# Editing a nanobody against a CSD domain-containing protein

Target, CSD domain-containing protein: MPTGTVKWFNTTKGYGFIAPEGGGSDVFVHISAVERSGLTGLADDQKVSFELAEGRDGRQMASDLKLL

Starting nanobody, numbered sequentially along the chain: QVQLVESGGGLVQTGGSLRLSCAASGRTIRDYTMGWFRQAPGKEREFVSSILVAYDVTFYANSVKGRFTISRDNAKNTVYLQMNSLKAEDTAVYYCAAGDYGLRDTENEKDVLYWGQGTQVTVSS

Here is the predicted structure of the unmutated complex.
Amino acid sequence: MPTGTVKWFNTTKGYGFIAPEGGGSDVFVHISAVERSGLTGLADDQKVSFELAEGRDGRQMASDLKLL
Amino acid sequence: QVQLVESGGGLVQTGGSLRLSCAASGRTIRDYTMGWFRQAPGKEREFVSSILVAYDVTFYANSVKGRFTISRDNAKNTVYLQMNSLKAEDTAVYYCAAGDYGLRDTENEKDVLYWGQGTQVTVSS
């Protein structure tokens, strides 16, 4: 189960990035995925678990977020 | 190194439409937040619109929401700004911009990596 730390999330723009545990590229997260997870936003440095979903152009995006 | 070339500016009457193009070369626009800024005479350059190309996520300044639409054509490595219902207040030099999509604030011109030369849009009554 992927986990990581919220690098930043901009609620006005509706997106942010998660730094995955163990390194690797930051994972994009859209506010729609945050809202579908029952959350209103994400705070900087919040630890989360998430699933990876494939977005447009084959880039991965976070889904099914849970606060840890 | 990325080069940005704007086109499509010109003179138009209020209520009219223009479509600006920004052709990029050097690297794919998929790796950037692409956008438009504008600068009216005697004013600071201001954010107009941007798109996180790889994710197809768009943003608009409040003054242009509902009137302007940003889009892209990845095959042509080009970003567009469709400007409808133009007002005199839209008169400005419009600059294409490319910035790092990983940055928190894509509206800040200090975070822009590459600028175009600008294209003039003049809206007359």

All structures and binding outcomes here are computed predictions, not measurements.

## Trial 1: A54Q and T106Q

Glutamine replaces binder residues A54 in CDR2 and T106 in CDR3. The starting design has no reliable placement on the target, so neither has known contacts. Is complex formation favoured or disfavoured by these edits?

Prediction: Disfavoured. The variant's placement is also uncertain, leaving no contacts to explain the decline. The starting design stays.

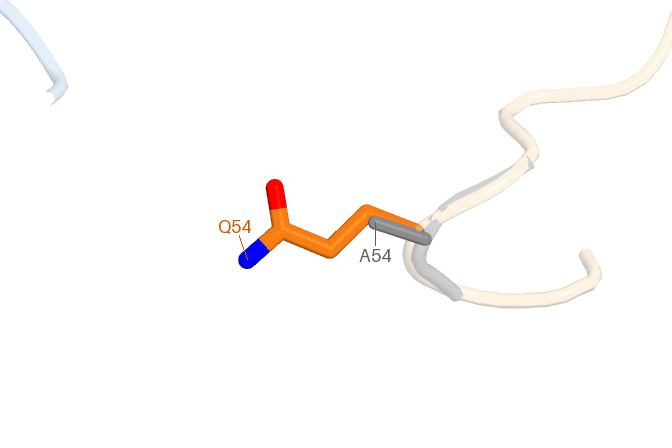
A54Q with the old binder laid onto the new pose, old side chain grey and new orange; target residues, blue in these close-ups, are too distant to be drawn. Each close-up shows one of several predicted models, with close polar atoms joined by dashes; the discussion ignores those that don't recur across predictions.

## Trial 2: Y101E

In CDR3, the aromatic Y101, which has no established partner, becomes an acidic glutamate. Would you expect this to help the binder engage the target?

Prediction: Yes, it should help. The nanobody now adopts a well-defined pose, with E101 forming a salt bridge to target R59. Pairing opposite charges probably helps anchor the loop. Y101E is carried forward.

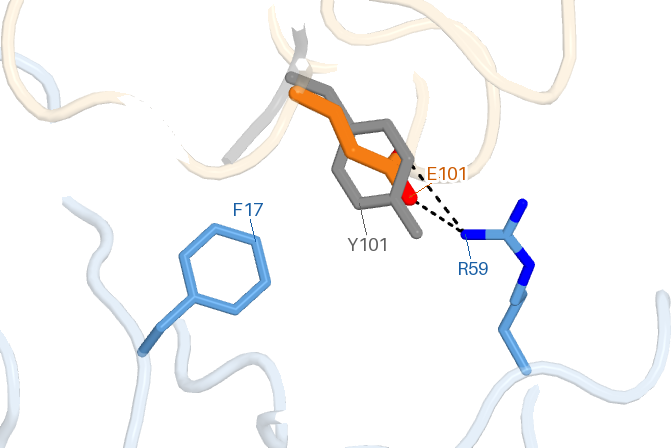
Y101E with target residues F17 and R59.

## Trial 3: L52P and E101N

Binder L52 in CDR2 rests against target Y15 and F28, while E101 pairs with target R59. Does the variant with L52P and E101N lose affinity?

Prediction: Yes, much of the modelled affinity is lost. The pose becomes uncertain. Proline offers less hydrophobic reach and constrains the backbone, and asparagine has no charge to match R59. Either could be responsible, and both edits are dropped.

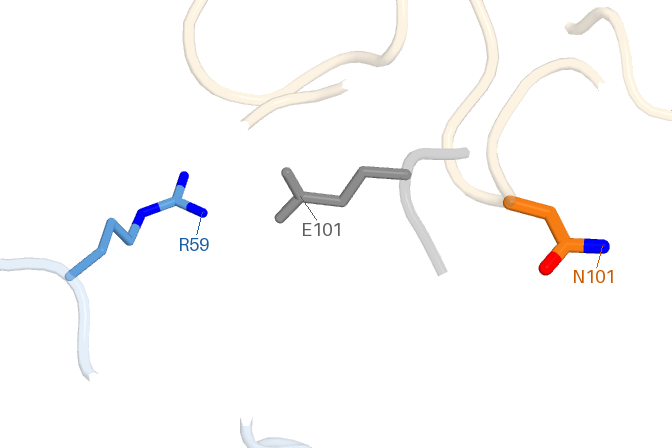
E101N, with the variant laid onto the earlier design's pose, and target R59.

## Trial 4: E107D

Binder E107 in CDR3 forms a salt bridge with target K13. Aspartate keeps the charge but is one carbon shorter. Does E107D enhance affinity over the best design so far?

Prediction: No, computed affinity is diminished. The binder can no longer be placed reliably. Reach seems to matter as well as charge, since a shorter acid may struggle to meet the lysine. E107 stays.

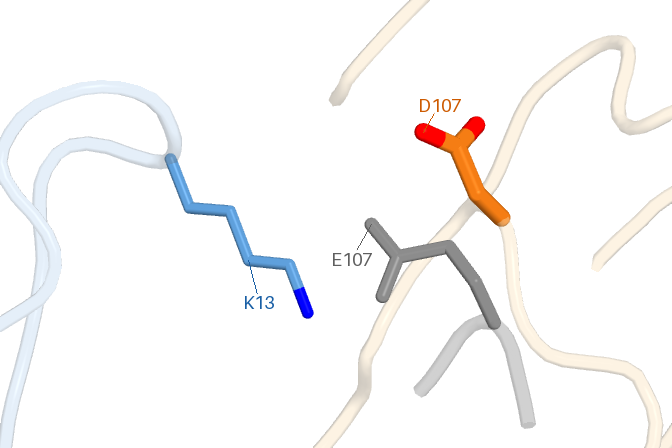
E107D with target K13.

## Trial 5: Y55M

Binder Y55 in CDR2 lies against target F28, R59 and M61, and hydrogen bonds to R59. Weaker or stronger: the binder with methionine here?

Prediction: Much weaker, with no dependable pose in the model. Methionine is hydrophobic, but a flexible chain is probably a poor substitute for a broad, rigid ring that can span this patch. Y55 is retained.

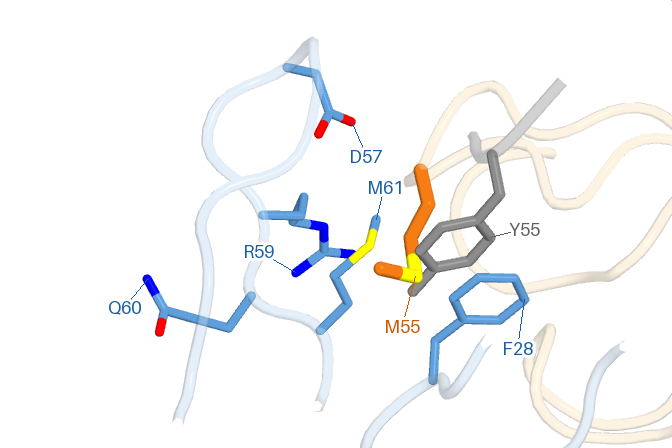
Y55M with target F28, D57, R59, Q60 and M61.

## Trial 6: R104I

Binder R104 in CDR3 leans on target W8 and forms a salt bridge with target D44. Is the R104I variant predicted to bind more strongly?

Prediction: No, it appears to bind far more weakly. Its position on the target becomes unclear. Arginine can lie along an aromatic ring while presenting a positive charge to an acid, a double role that the short, neutral isoleucine is unlikely to fill. R104 stays.

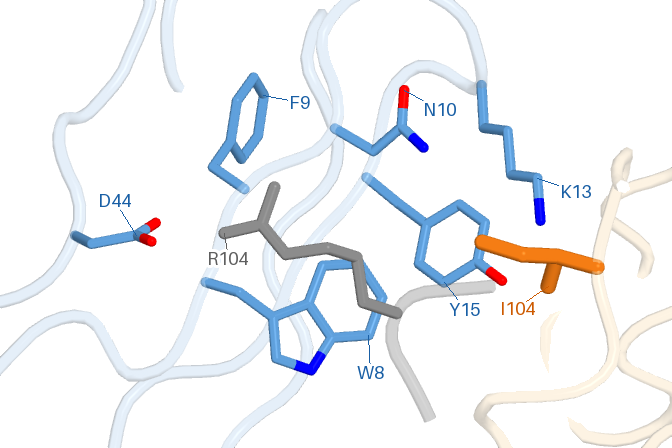
R104I, with the variant laid onto the earlier design's pose, and target W8, F9, N10, K13, Y15 and D44.

## Trial 7: G99I

Binder G99, near the start of CDR3, makes no consistent contact with the target. Is complex formation favoured or disfavoured by a bulky isoleucine here?

Prediction: Favoured. I99 has no lasting target contact either, so the interface does not explain the gain. Replacing a flexible glycine may steady the loop. G99I joins the best design so far.

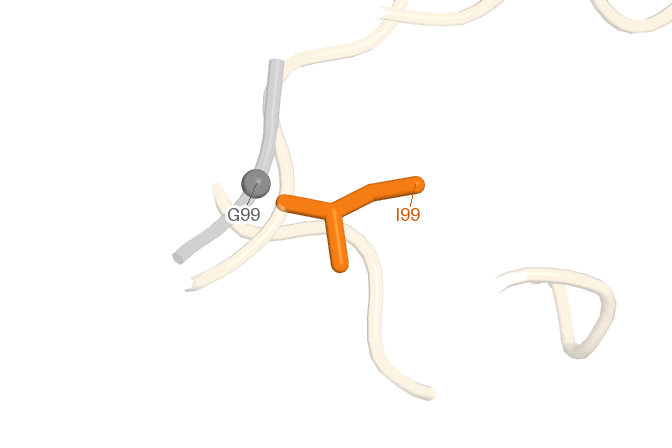
G99I, with no target residue near enough to be drawn.

## Trial 8: D31I and E101M

Binder D31 in CDR1 and E101 in CDR3 both form salt bridges with target R59. Would you expect the hydrophobic replacements D31I and E101M to help engagement?

Prediction: No, they should hinder it. I31 only grazes R59, and M101 just brushes F17 and R59. The backbone hydrogen bond from binder R30 to R59 also disappears. Removing the negative charge around this arginine is the likely cost, though each edit's share is unknown. Neither is kept.

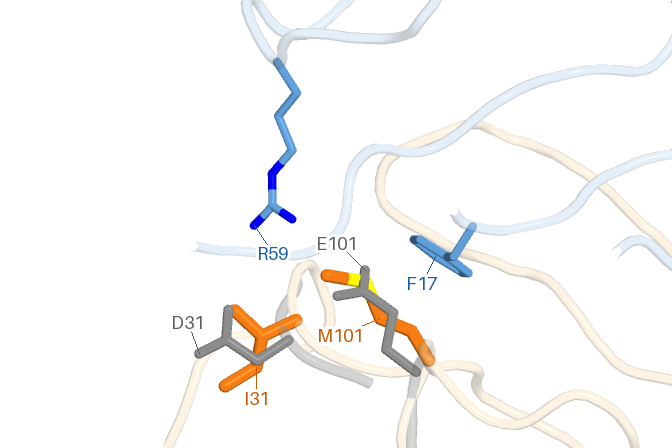
E101M and D31I with target F17 and R59.

## Trial 9: L103T and D111N

In CDR3, L103 lightly touches target W8, and D111 has no regular target partner. Does the variant with L103T and D111N lose affinity?

Prediction: No, it gains affinity in the model. T103 still only skims W8, and N111 makes no persistent contact. These contacts do not account for the improvement, and neither edit can be credited alone. Both are carried forward.

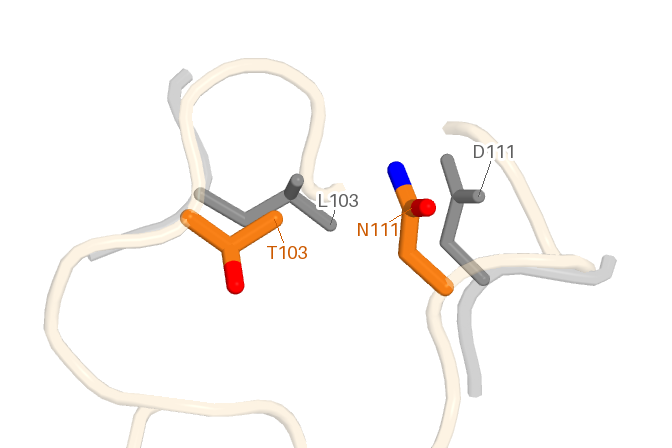
L103T and D111N, with no target residue within drawing distance.

## Trial 10: F59I and T106I

Binder F59 in CDR2 sits against target K13, and binder T106 in CDR3 hydrogen bonds to the same lysine. Does making both isoleucine enhance affinity over the best design so far?

Prediction: Yes, computed affinity is enhanced. I59 and I106 both nestle against K13, with packing replacing the hydrogen bond. Lysine has a long hydrocarbon stem beneath its charged tip, which may suit such nonpolar neighbours. The gain belongs to the pair, and both edits are kept.

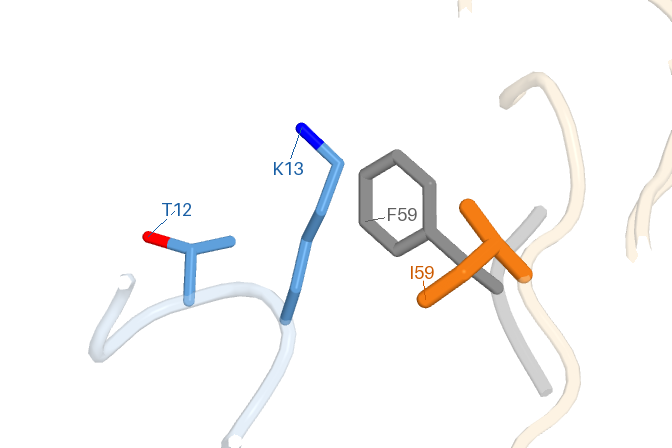
F59I with target T12 and K13.

## Trial 11: Y55I and I59T

Binder Y55 covers target F28, R59 and M61, while binder I59 adjoins target K13. Weaker or stronger: the binder with Y55I and I59T?

Prediction: Much weaker in the model. T59 still meets K13, and I55 keeps F28 and R59 but misses M61. Target R59 also loses its backbone hydrogen bond with binder R30, its salt bridge with D31 and its packing with A54. Removing the ring may unsettle this whole region, although I59T could contribute. Both edits are discarded.

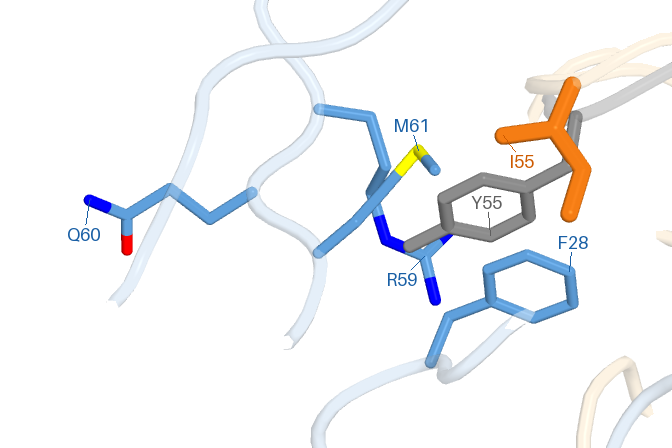
Y55I with target F28, R59, Q60 and M61.

## Trial 12: L52R and Y55F

Binder L52 contacts target Y15 and F28, and binder Y55 contacts F28, R59 and M61. Is the variant with L52R and Y55F predicted to bind more strongly?

Prediction: No, it appears to bind far more weakly. No trustworthy pose emerges. A long, charged arginine may fit poorly where leucine meets the aromatic rings. Phenylalanine removes only the tyrosine hydroxyl, but the paired edit cannot show whether that is tolerated. Neither is adopted.

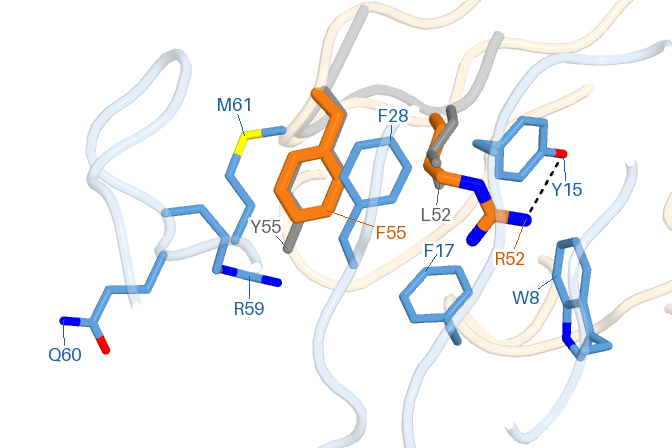
Y55F and L52R with target W8, Y15, F17, F28, R59, Q60 and M61.

## Trial 13: A54R and Y55H

Binder A54 tucks against target R59, next to Y55 on the F28, R59 and M61 patch. Is complex formation favoured or disfavoured by A54R with Y55H?

Prediction: Disfavoured. R54 still touches R59, and H55 reaches F28 and R59 but not M61. Binder R30 and D31 lose their bonds to R59. The smaller ring, the added positive charge beside the target's arginine, or both may be the cause. The best design so far is unchanged.

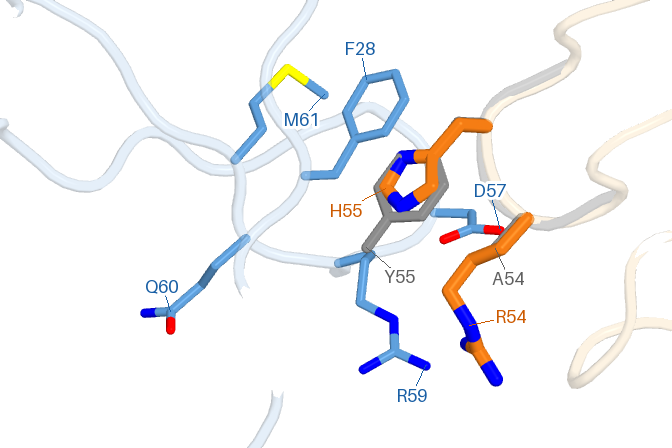
Y55H and A54R with target F28, D57, R59, Q60 and M61.

## Trial 14: I59L and T103P

Binder I59 rests on target K13, and binder T103 has glancing contact with target W8 and Y15. Would you expect I59L and T103P to help engagement?

Prediction: No, they should hinder it greatly. L59 stays against K13, P103 grazes only W8, and binder R30 gains contact with target D57. Such modest shifts do not explain so large a drop. Proline might distort CDR3 beside R104, but the leucine cannot be ruled out. Both edits are dropped.

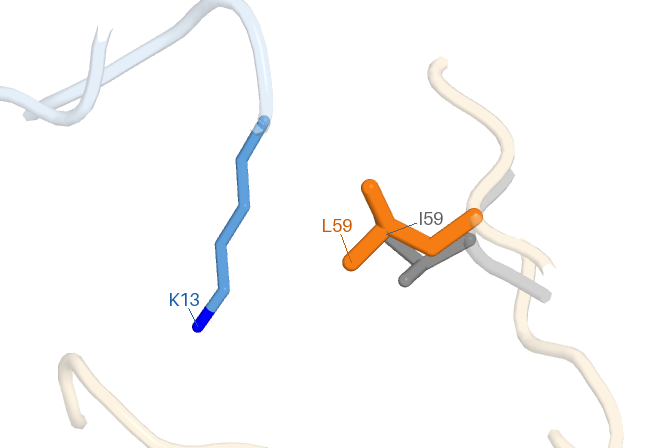
I59L with target K13.

## Trial 15: A54N and E101D

Binder A54 lies against target R59, and binder E101 forms a salt bridge with it. Does the variant with A54N and E101D lose affinity?

Prediction: Yes, modelled affinity falls sharply. N54 remains against R59, but D101 loses the salt bridge and only brushes target F17. As at position 107, aspartate may be too short, though the larger side chain at 54 could also matter. Neither edit is kept.

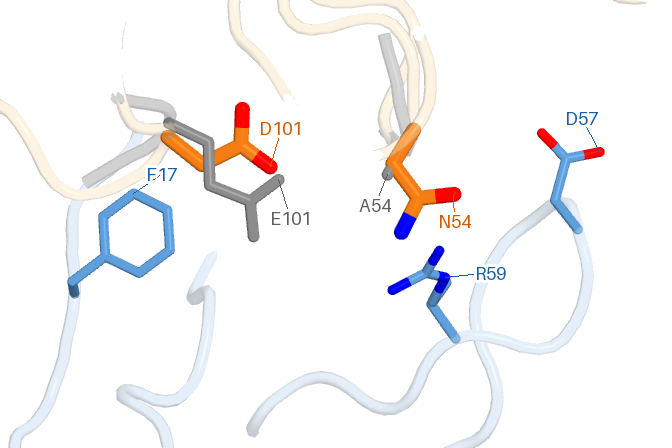
A54N and E101D with target F17, D57 and R59.

## Trial 16: Y55M

Methionine is tried at binder position 55 in a design that now also carries the edits from trials 7, 9 and 10. Here Y55 lies across target F28, R59 and M61. Does Y55M enhance affinity over the best design so far?

Prediction: No, computed affinity is diminished, though less severely than in trial 5. A defined pose survives, with M55 on F28 and R59. Contact with M61 is lost, along with the R30 backbone hydrogen bond and D31 salt bridge to R59. Because this edit stands alone, it suggests that tyrosine also supports the neighbouring CDR1 contacts. Y55 stays.

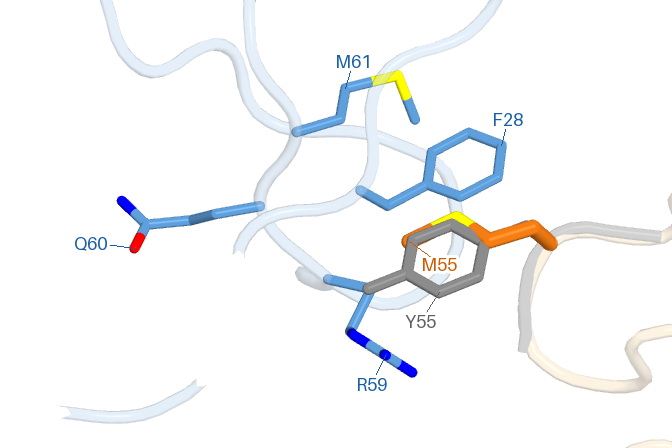
Y55M with target F28, R59, Q60 and M61.

## The overall best design

The best design comes from trial 10 and carries F59I, G99I, Y101E, L103T, T106I and D111N. It has a confidently modelled interface and is predicted to bind far better than the starting nanobody.

Final sequence: QVQLVESGGGLVQTGGSLRLSCAASGRTIRDYTMGWFRQAPGKEREFVSSILVAYDVTIYANSVKGRFTISRDNAKNTVYLQMNSLKAEDTAVYYCAAIDEGTRDIENEKNVLYWGQGTQVTVSS

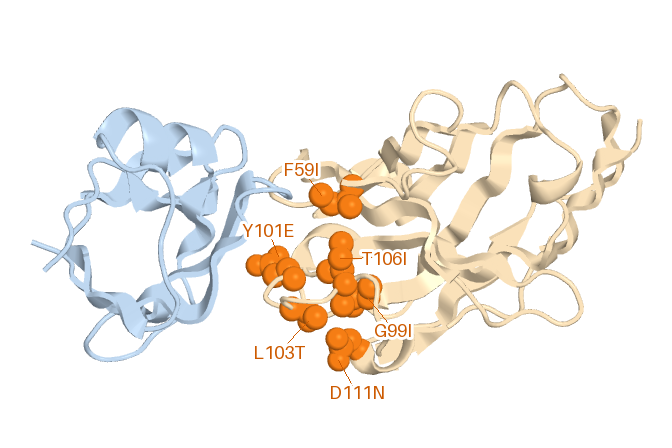
The whole final complex, target pale blue and binder pale orange, with side chains that differ from the start as orange spheres.

## What this target wants from a binder

The predictions favour acids around target R59, supplied by binder D31 and E101 and supported by a backbone hydrogen bond from R30 and packing from the small A54. On the target's exposed strands, they favour hydrophobic cover: binder L52 and V57 on Y15 and F28, and tyrosine at 55 spanning F28, R59 and M61.

At target W8, the preferred arrangement is a backbone hydrogen bond from binder G102 and an arginine at 104, which lies on the ring, pairs with target D44 and hydrogen bonds to the backbone of K7. Target K13 is best served by glutamate at binder 107, with isoleucines at 59 and 106 alongside. Positions with little or no contact also count, as with I99 and the T103 and N111 pair.

The predictions argue against shortening E107 or replacing Y55 with methionine or R104 with isoleucine. With less certainty, because the edits come in pairs, they also discourage neutralising the acids at 31 and 101, shortening E101, enlarging A54, and placing proline at 52 or 103 or arginine at 52.